Interviewer: The target is a Zn-dependent hydrolase from Pseudomonadota: MAKITTFEVGYCTHLACMALKGAPFRVCKFPARACLIEVDDRRWLWDTGYATWFEQYTRSGVFRLYRQVTPVYFDPAQSLVTQLREQGYVNRDIHGLILSHFHADHIAGLRDFSELTFICSGNGWQKTRDLRGIAALRQAFIPGLIPEGFESSLQFIESFPLRTLPSELAPFESGFELPGSKGQVILVPLPGHAVGHMGAFILTDEGWVLLASDAAWSPLSYQQLRGPSRIANLLMADSRAYYQTLQQLNQLWRTGKTDIRLCHEGDL

The starting nanobody, numbered sequentially along its chain, is: QVQLQESGGGLVQAGGSLRLSCVASGRGVRILLMVWFRQAPGKERKFVAAIYGILTFYAESVKGRFTISRDNAKNTVHLQMNSLKPEDTAVYYCHSQFDYLDPGYWGKGTQVTVSS

Computed backbone of the complex, before any changes:
Amino acid sequence: MAKITTFEVGYCTHLACMALKGAPFRVCKFPARACLIEVDDRRWLWDTGYATWFEQYTRSGVFRLYRQVTPVYFDPAQSLVTQLREQGYVNRDIHGLILSHFHADHIAGLRDFSELTFICSGNGWQKTRDLRGIAALRQAFIPGLIPEGFESSLQFIESFPLRTLPSELAPFESGFELPGSKGQVILVPLPGHAVGHMGAFILTDEGWVLLASDAAWSPLSYQQLRGPSRIANLLMADSRAYYQTLQQLNQLWRTGKTDIRLCHEGDL
Amino acid sequence: QVQLQESGGGLVQAGGSLRLSCVASGRGVRILLMVWFRQAPGKERKFVAAIYGILTFYAESVKGRFTISRDNAKNTVHLQMNSLKPEDTAVYYCHSQFDYLDPGYWGKGTQVTVSS
């Protein structure tokens, strides 16, 4: 069975009412989480959280606005590469790195892992790869975070074997099997938040886990079908798809059979 | 420890202007979030305007007439109220958060009365 180790890799702060419609004007912490997924002797990373590169590539130009709108708190000792090293892992121990989507707080550490095989949505990368300046900023994408040679190291989930999911994971019916995971890691689209946004169903000894990344910022979003503010909805890639995804998460949550984990889950 | 003090209220004719100030005092405080609320007699407190970093937010009833701004050197937030209407009559409160762990702090309020 797969094992998941979760890392907090910095955090940002936002207004609760922006993240969850009807919440008060209160500043809340939103951790940036990355995971290590182990199946037998194979290891994959899920996202990266923040890194020193985030500060470097938001220091000037249009990307300064990212930090001004979204306060980020990061200590270099919290970097994913440092936390992995403290647990005895070096990069050659890691089989690949899976990106849920291309927002800066999920890719900021890529330059610390530039030699790895990267796994992402092909559609997501195609729509993101050429974004620059204001267009990139509007998609929360910071091109400087992409390491040289990134494209030569990519695998696209759309090329992975399509698998039928167990009926207990309804309404989710199928997904892309991560090669080498023995059916224990199944990647699924969770559209709306960002182009190519995806999650991962992971079969553990404690049952199924869904890493749902940014499909919601609070469990209340899928439990109560409450999205973010109208202003935050303007930043979504597809607001209609976002709410359709929340409905699917609501149905899955109601079965009580899956542990749904959000990237930014905190006090909210 | 941390205190908020509103000032700048008073009586004004409809169409007039007032500038409210909220001064935060305390050691090492840096305003993270400042919100203006108002409360008319017998009614609930209502959101008016907020400032969070460079972001500003306004209730629909005040958009285009009120402007929130901050002076970080003086730990002060201002509410410039133009084109005042009798419906703007209320006690105006500032509410501030200095850390995401804080529950927030309230000022004591300043009366704004707009005569027709």
């Amino acid at each position: 069975m797969a094992k998941i180790t979760t890392f907090e890799v910095g955090y940002c702060t936002h207004l609760a009412c922006m993240a969850l419609k009807g919440a008060p004007f209160r500043v809340c912490k939103f951790p940036a989480r990355a995971c290590l997924i182990e199946v037998d002797d194979r290891r994959w990373l899920w996202d990266t959280g923040y890194a020193t590169w985030f500060e470097q590539y938001t220091r000037s130009g249009v990307f300064r606005l990212y930090r001004q709108v979204t306060p980020v708190y990061f200590d270099p000792a919290q970097s994913l590469v440092t936390q992995l090293r403290e647990q005895g892992y070096v990069n050659r121990d890691i089989h690949g790195l899976i990106l849920s989507h291309f927002h800066a707080d999920h890719i900021a550490g890529l330059r610390d892992f530039s030699e790895l095989t990267f796994i992402c949505s092909g559609n997501g990368w195609q729509k993101t790869r050429d974004l620059r300046g204001i267009a990139a900023l509007r998609q929360a994408f910071i091109p400087g975070l992409i390491p040289e040679g990134f494209e030569s190291s990519l695998q696209f989930i759309e090329s992975f074997p399509l698998r039928t999911l167990p009926s207990e994971l309804a309404p989710f019916e199928s997904g892309f099997e991560l090669p080498g995971s023995k059916g224990q890691v199944i990647l699924v689209p969770l559209p709306g938040h960002a182009v190519g946004h995806m999650g991962a169903f992971i079969l553990t000894d404690e049952g199924w886990v869904l890493l749902a990344s940014d499909a919601a910022w609070s469990p209340l979003s899928y439990q109560q079908l409450r999205g973010p503010s109208r202003i935050a909805n303007l930043l979504m890639a597809d607001s209609r798809a976002y709410y359709q995804t929340l409905q699917q998460l609501n149905q899955l949550w109601r079965t009580g059979k899956t542990d749904i984990r959000l990237c930014h889950e905190g006090d909210l | 420890q941390v205190q908020l003090q509103e000032s700048g209220g008073g009586l004004v004719q409809a169409g007039g202007s007032l500038r409210l100030s909220c001064v935060a005092s305390g050691r090492g405080v840096r305003i993270l979030l400042m919100v203006w609320f108002r409360q008319a007699p017998g009614k609930e407190r209502k959101f008016v305007a907020a400032i969070y970093g460079i972001l500003t937010f306004y209730a629909e009833s005040v958009k285009g007439r009120f402007t929130i701004s901050r002076d970080n050197a003086k730990n002060t937030v201002h509410l410039q109220m133009n084109s005042l209407k009798p419906e703007d009559t209320a006690v105006y409160y500032c509410h501030s958060q200095f850390d995401y762990l804080d529950p927030g702090y309230w000022g004591k309020g300043t009366q704004v009365t707009v005569s027709s």

Designer: All structures and binding outcomes here are computed predictions, with no laboratory measurement behind them.

Interviewer: The first step is L32P+Y100N. What do the original residues touch?

Designer: The binder's Leu32, in CDR1, rests on the target's Val27. Tyr100, in CDR3, lies against the target's Tyr11, Thr13, Val27 and Lys29. Computed binding goes down, and no reliable pose emerges. Asparagine probably covers too little of those strands, though proline could also distort CDR1. The starting design remains the parent.

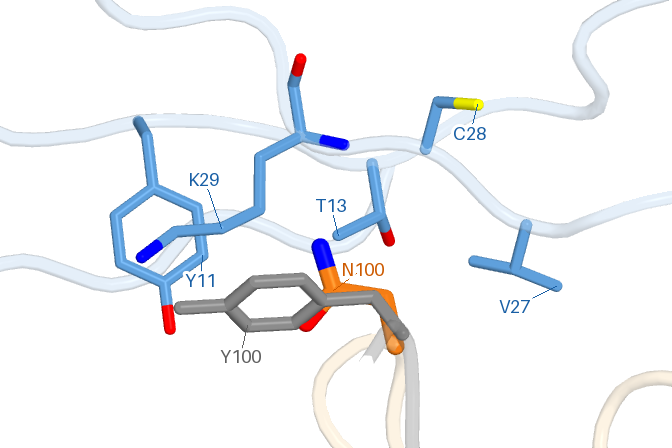
Y100N near the target's Tyr11, Thr13, Val27 and Lys29, with the old side chain gray, the new one orange and target residues blue. Each close-up shows one of several predicted models, with close polar atoms joined by dashes; the discussion ignores those that don't recur across predictions.

Interviewer: What about Y52R+Y100D?

Designer: Besides Tyr100, this replaces Tyr52 in CDR2, which hydrogen-bonds to the target's Thr13, including its backbone, and contacts His14, Leu15, Val27 and Pro71. The pair is expected to hurt. The binder's placement becomes uncertain, plausibly because charges replace rings on a largely uncharged surface.

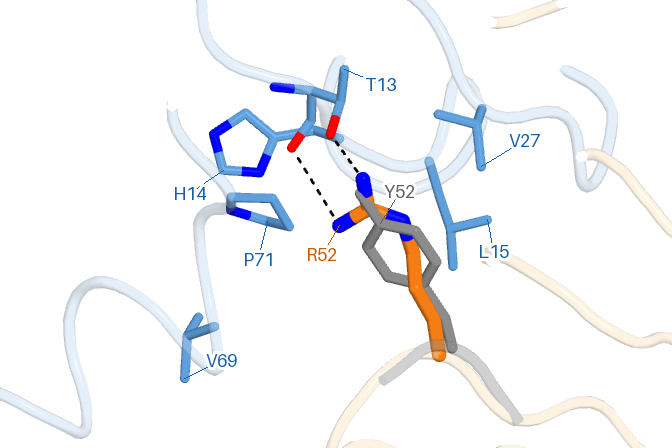
Y52R beside the target's Thr13, His14, Leu15, Val27 and Pro71.

Interviewer: And L33I+L55N+F57R+Y100L?

Designer: Leu33, in CDR1, sits against the target's Leu15, Phe25, Arg26 and Val27. In CDR2, Leu55 grazes the target's Val69, while Phe57 covers Leu15, Met18 and Phe25. With Tyr100 also replaced, the variant comes out behind in the prediction and has no dependable pose. Arginine seems poorly suited to Phe57's oily patch, but any of the edits could contribute.

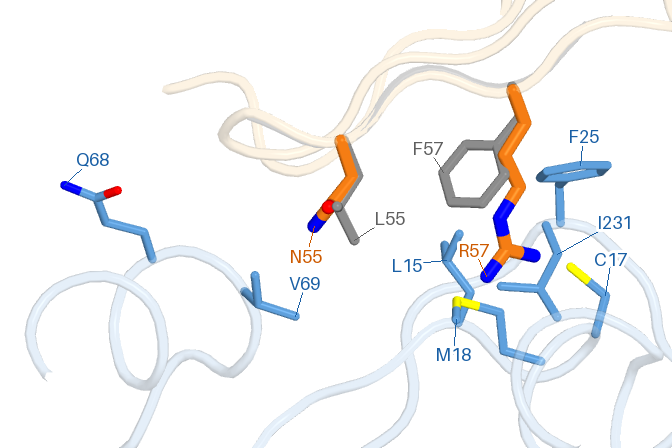
F57R and L55N laid onto the parent's pose, near the target's Leu15, Met18, Phe25 and Val69.

Interviewer: How does A50N+Y52T fare?

Designer: Ala50, in CDR2, touches the target's Phe25, and Tyr52 supplies the ring by Thr13 and Leu15. The modelled interaction gets weaker, with no clear docking arrangement. Threonine keeps a hydroxyl but probably lacks the reach, and asparagine may crowd Phe25.

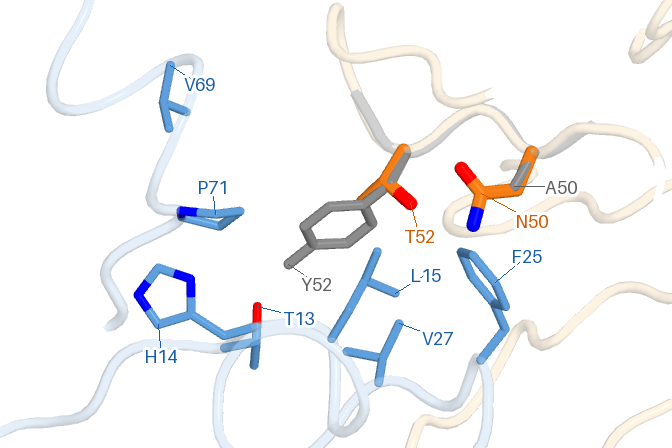
Y52T and A50N superimposed on the parent's pose, by the target's Thr13, Leu15 and Phe25.

Interviewer: Next comes L33V+Y52W+I54V+F57K.

Designer: Ile54, in CDR2, leans on the target's helical Gln68, and Leu33, Tyr52 and Phe57 all meet its Leu15. The combination is computed to be unfavorable and yields no trustworthy pose. Shorter side chains and a lysine facing hydrophobic residues could explain that, but it says little about any one edit.

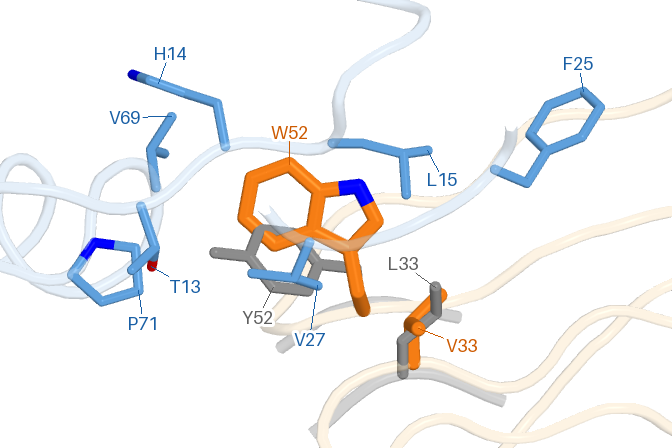
Y52W and L33V near the target's Thr13, Leu15, Phe25 and Val27.

Interviewer: What happens with Q97D+Y100D?

Designer: Gln97, in CDR3, lies against the target's Val27 and hydrogen-bonds to its backbone, while Tyr100 covers the neighboring strand surface. Computed binding goes down, leaving the pose unresolved. Aspartate is shorter than glutamine and normally cannot donate a hydrogen bond. The target's nearby Lys29 apparently does not make the added negative charge worthwhile.

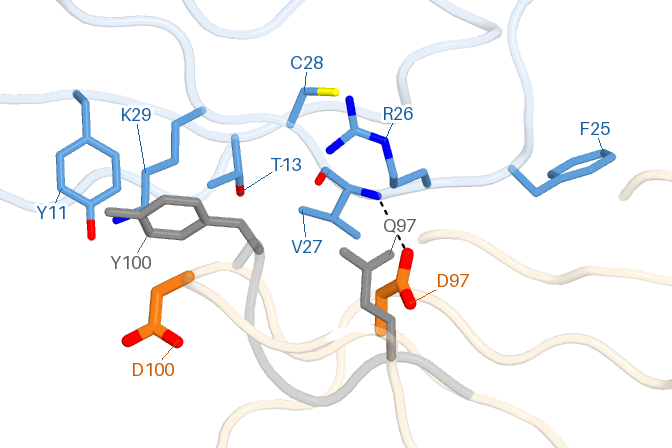
Y100D and Q97D near the target's Tyr11, Val27 and Lys29.

Interviewer: And L32N+M34T+Y52W+L55Y?

Designer: Leu32 contacts the target's Val27, and Met34, in CDR1, has no consistent partner. Tyr52 bonds to the target's Thr13, and Leu55 only brushes Val69. This variant comes out far ahead in the prediction and becomes the parent, with all four edits carried forward.

Trp52 gives up the Thr13 hydrogen bonds but lies across the target's Thr13, His14, Leu15, Met18, Val27 and Pro71. Tyr55 presses on the target's Met18 and Val69 and hydrogen-bonds to the Val69 backbone. Asn32 hardly reaches Val27, and Thr34 makes no lasting contact. Broader aromatic coverage is a likely reason, though no edit is isolated, and Y52W also appears in an earlier losing combination.

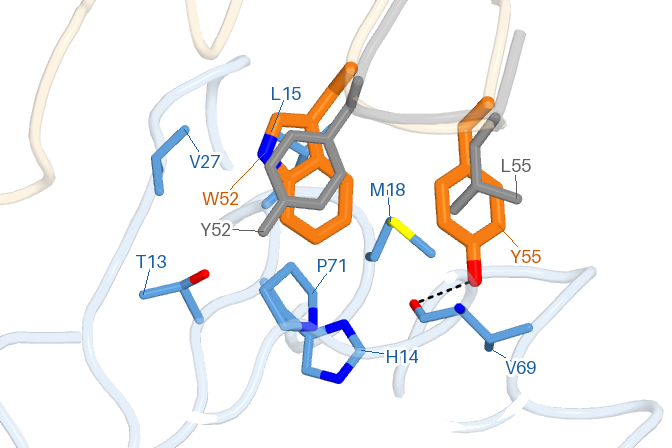
Y52W and L55Y with the target's Thr13, His14, Leu15, Met18, Val69 and Pro71.

Interviewer: From that parent, what does N32G+L33N+W52Q+F57I do?

Designer: Asn32 skims the target's Val27, while Leu33, Trp52 and Phe57 surround its Leu15. The change is expected to hurt, and the binder adopts a different pose. Gln52 now hydrogen-bonds to the backbone of the target's Leu154 and Phe156, and Ile57 meets its Arg129, Glu151 and Phe156. Gly32 and Asn33 find no stable partners. Removing so much hydrophobic surface probably undermines the original site.

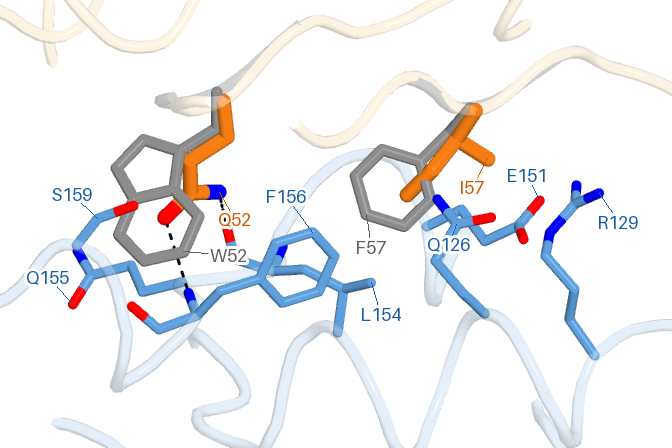
W52Q and F57I with the parent laid onto the new pose, near the target's Arg129, Glu151, Leu154 and Phe156.

Interviewer: What about A50I+Y55V?

Designer: Ala50 faces the target's Phe25, and Tyr55 bridges its Met18 and Val69. The modelled interaction gets much weaker, and no convincing pose remains. Valine cannot reproduce tyrosine's reach or side-chain hydrogen bonding, and isoleucine may be too bulky beside Phe25.

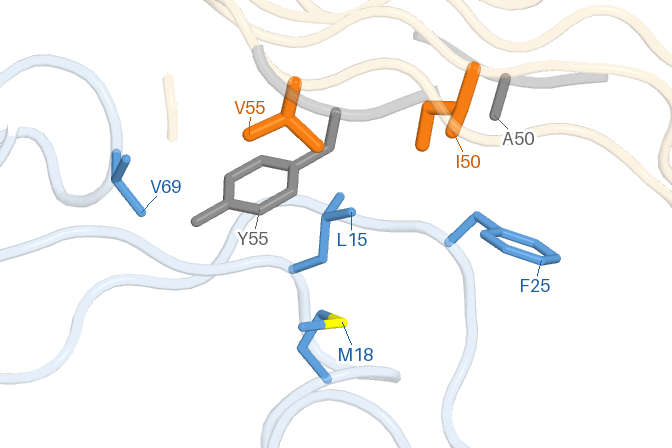
Y55V and A50I near the target's Met18, Phe25 and Val69.

Interviewer: Then there is N32L+Y55I+Q97D+Y100N.

Designer: Asn32 is at the edge of the target's Val27. Tyr55 and Gln97 bond to the target backbone at Val69 and Val27, and in this parent Tyr100 contacts Tyr11, Val27, Cys28 and Lys29. Computed binding goes down sharply, without a settled pose. Leu32 restores a starting residue, so I suspect the lost rings and backbone bonds more.

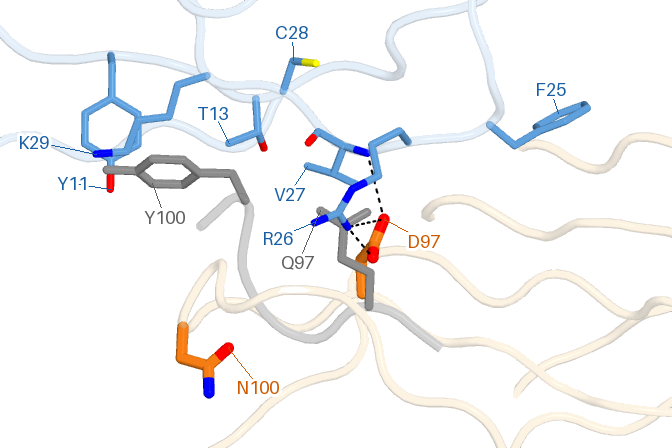
Q97D and Y100N beside the target's Tyr11, Val27, Cys28 and Lys29.

Interviewer: How about I54L+F57I?

Designer: Ile54 now touches both Gln68 and Val69 on the target, and Phe57 covers its Leu15, Met18 and Phe25. The pair is computed to be strongly unfavorable, with no reliable placement. Both replacements are hydrophobic, so shape probably matters: Phe57's flat ring, Ile54's branching, or both.

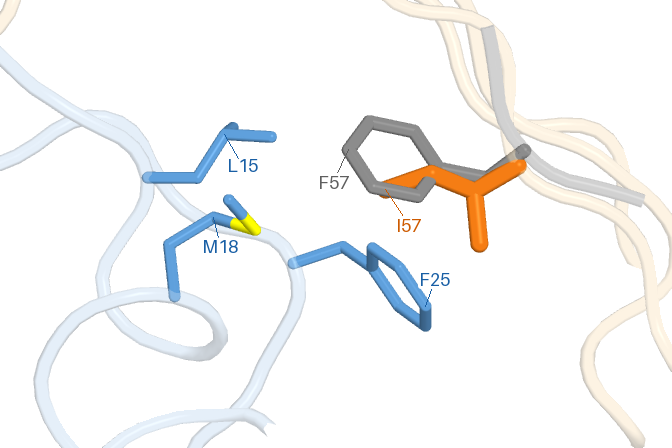
F57I facing the target's Leu15, Met18 and Phe25.

Interviewer: And N32D+A50V+I54L+F57M?

Designer: Asn32 grazes the target's Val27, Ala50 and Phe57 share its Phe25, and Ile54 rests on the Gln68 helix. The variant comes out far behind in the prediction, its pose undetermined. Flexible methionine may be a poor substitute for a ring, and valine may crowd Phe25, though the other edits could matter too.

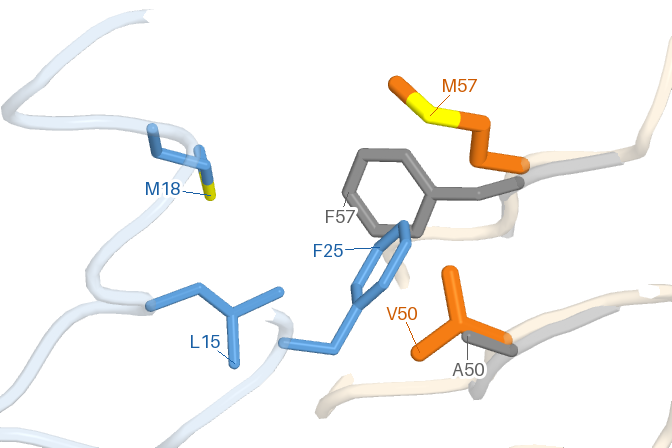
F57M and A50V overlaid on the parent's pose, near the target's Leu15, Met18 and Phe25.

Interviewer: What does N32Y+L33M+V35I+I54L give?

Designer: Leu33 and Val35, both in CDR1, contact the target's Phe25. Asn32 is beside the target's Val27, and Ile54 is against Gln68 and Val69. This set is expected to hurt considerably, and it gives no credible pose. Extra bulk around Phe25 is one possibility. I54L is another, since it recurs in losing variants, though never alone.

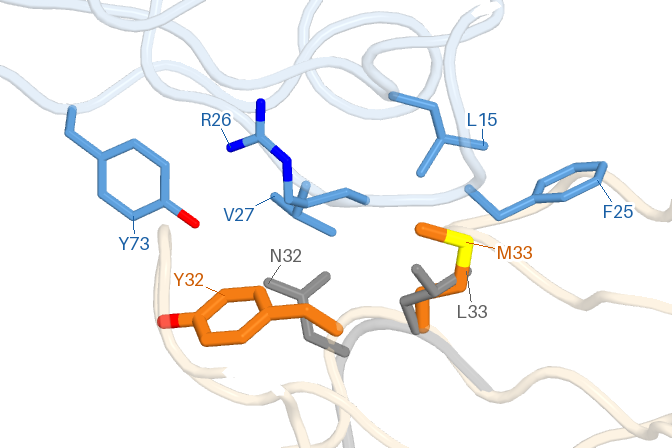
L33M and N32Y placed on the parent's pose, near the target's Leu15, Phe25, Arg26 and Val27.

Interviewer: Now take I54L+Y55I+F57W+Y100K.

Designer: Ile54 and Tyr55 hold the target's Val69, Phe57 meets its Met18 and Phe25, and Tyr100 lies by its Lys29. The modelled interaction gets far weaker, with no definite pose. Both tyrosine rings are gone, and Lys100 could repel the target's Lys29. Tryptophan at 57 cannot be judged separately.

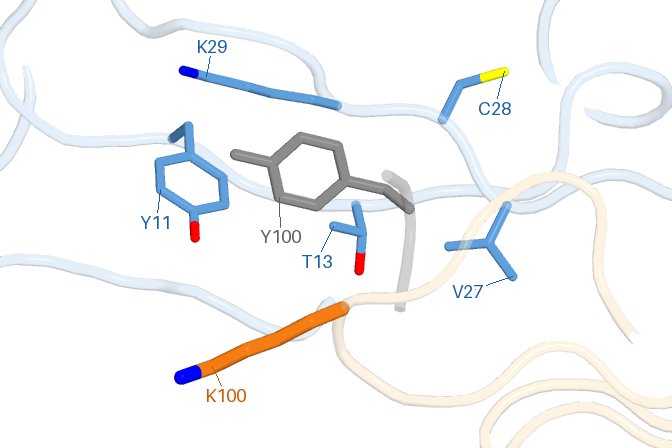
Y100K laid onto the parent's pose, near the target's Tyr11, Val27, Cys28 and Lys29.

Interviewer: What about N32Y+A50D+Y55I+Q97L?

Designer: Asn32 and Gln97 sit by the target's Val27, Ala50 by its Phe25, and Tyr55 by its Met18 and Val69. Computed binding goes down steeply, and the docking is uncertain. Ile55 and Leu97 have no side-chain groups for bonding to the target's backbone, and aspartate against Phe25 would probably be costly to bury.

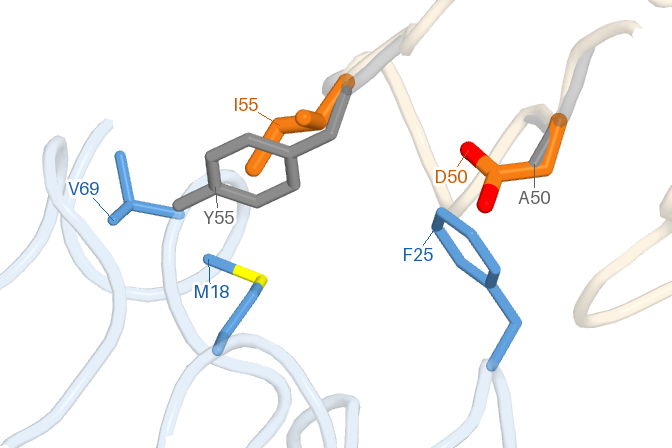
Y55I and A50D superimposed on the parent's pose, by the target's Met18, Phe25 and Val69.

Interviewer: How does D99S+P103D fare?

Designer: Asp99 and Pro103 are in CDR3, and neither keeps a regular contact with the target. The pair is computed to be favorable, so both edits carry forward into a new parent. Ser99 and Asp103 make no consistent contact either, so the contacts do not explain the gain. An effect on the loop bearing Gln97 and Tyr100 is only a guess.

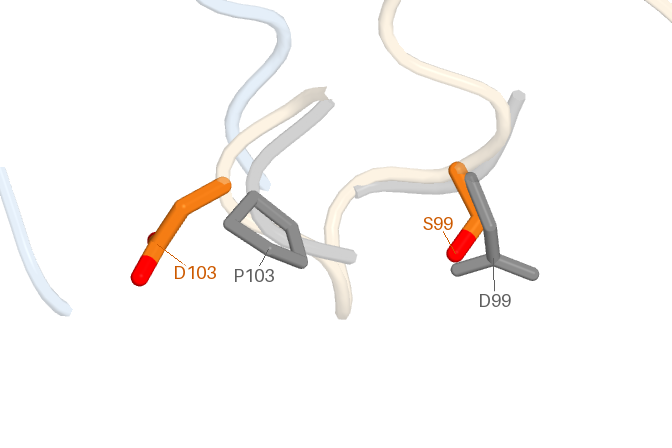
P103D and D99S, with no target residue close enough to be drawn.

Interviewer: And L33R+W52L+F57T+Q97D?

Designer: Leu33, Trp52 and Phe57 enclose the target's Leu15, and Gln97 bonds to its Val27 backbone. The variant comes out far behind in the prediction, with no dependable pose. Losing two rings and bringing charges to a hydrophobic patch probably dismantles the central packing. The parent stays.

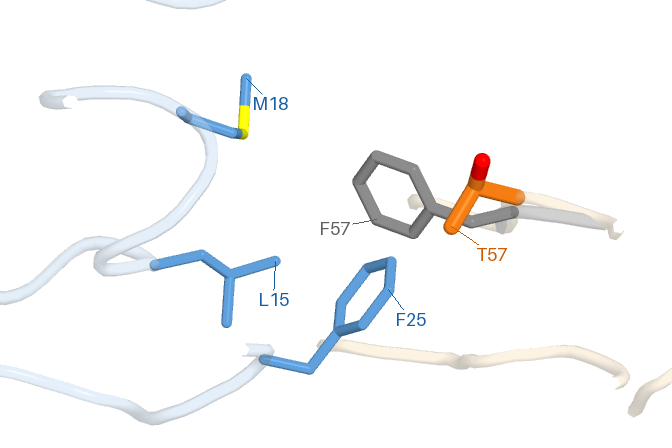
F57T overlaid on the parent's pose, near the target's Leu15, Met18 and Phe25.

Interviewer: Which design is best overall?

Designer: The one carrying L32N+M34T+Y52W+L55Y+D99S+P103D. It comes out far ahead of the start in the prediction, with a confidently modelled interface. Its sequence is: QVQLQESGGGLVQAGGSLRLSCVASGRGVRINLTVWFRQAPGKERKFVAAIWGIYTFYAESVKGRFTISRDNAKNTVHLQMNSLKPEDTAVYYCHSQFSYLDDGYWGKGTQVTVSS

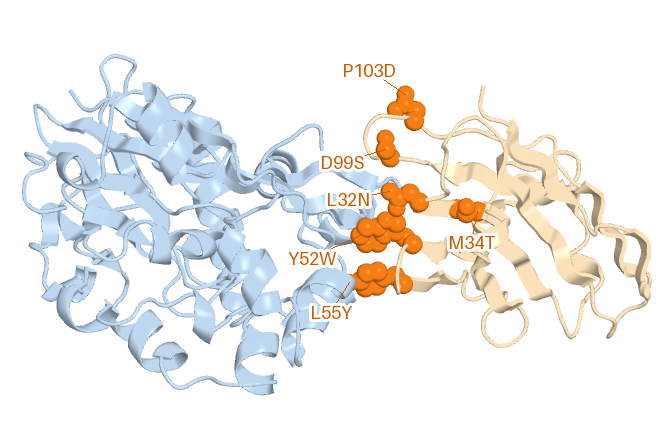
The whole final complex, with the target pale blue, the binder pale orange and side chains that differ from the start as orange spheres.

Interviewer: What does this target want from a binder?

Designer: The predictions favor closely fitted hydrophobic and aromatic side chains around the target's Leu15, Met18, Phe25 and Val27. The binder's Leu33, Val35, framework Phe47, small Ala50 and Phe57 gather around Phe25. Trp52 spreads over the target's strand from Thr13 to Leu15 and reaches Val27 and Pro71, while Ile54 rests on Gln68 and Val69.

They also favor polar groups that reach the target's backbone. The binder's Tyr55 bonds to Val69 while packing against His14 and Met18, and Gln97 bonds to Val27. Tyr100 adds a ring over the target's Tyr11, Val27, Cys28 and Lys29. Binder positions 32, 34, 99 and 103 make little direct contact and accept polar residues in the best design.

The predictions argue against replacing the rings at 52, 55, 57 and 100 with aliphatic, small polar or charged side chains, enlarging Ala50, or losing Gln97. Even conservative swaps at 33 and 54 appear only in losing variants. Since every step combines edits, these preferences are inferred from patterns, and no single position's contribution is established.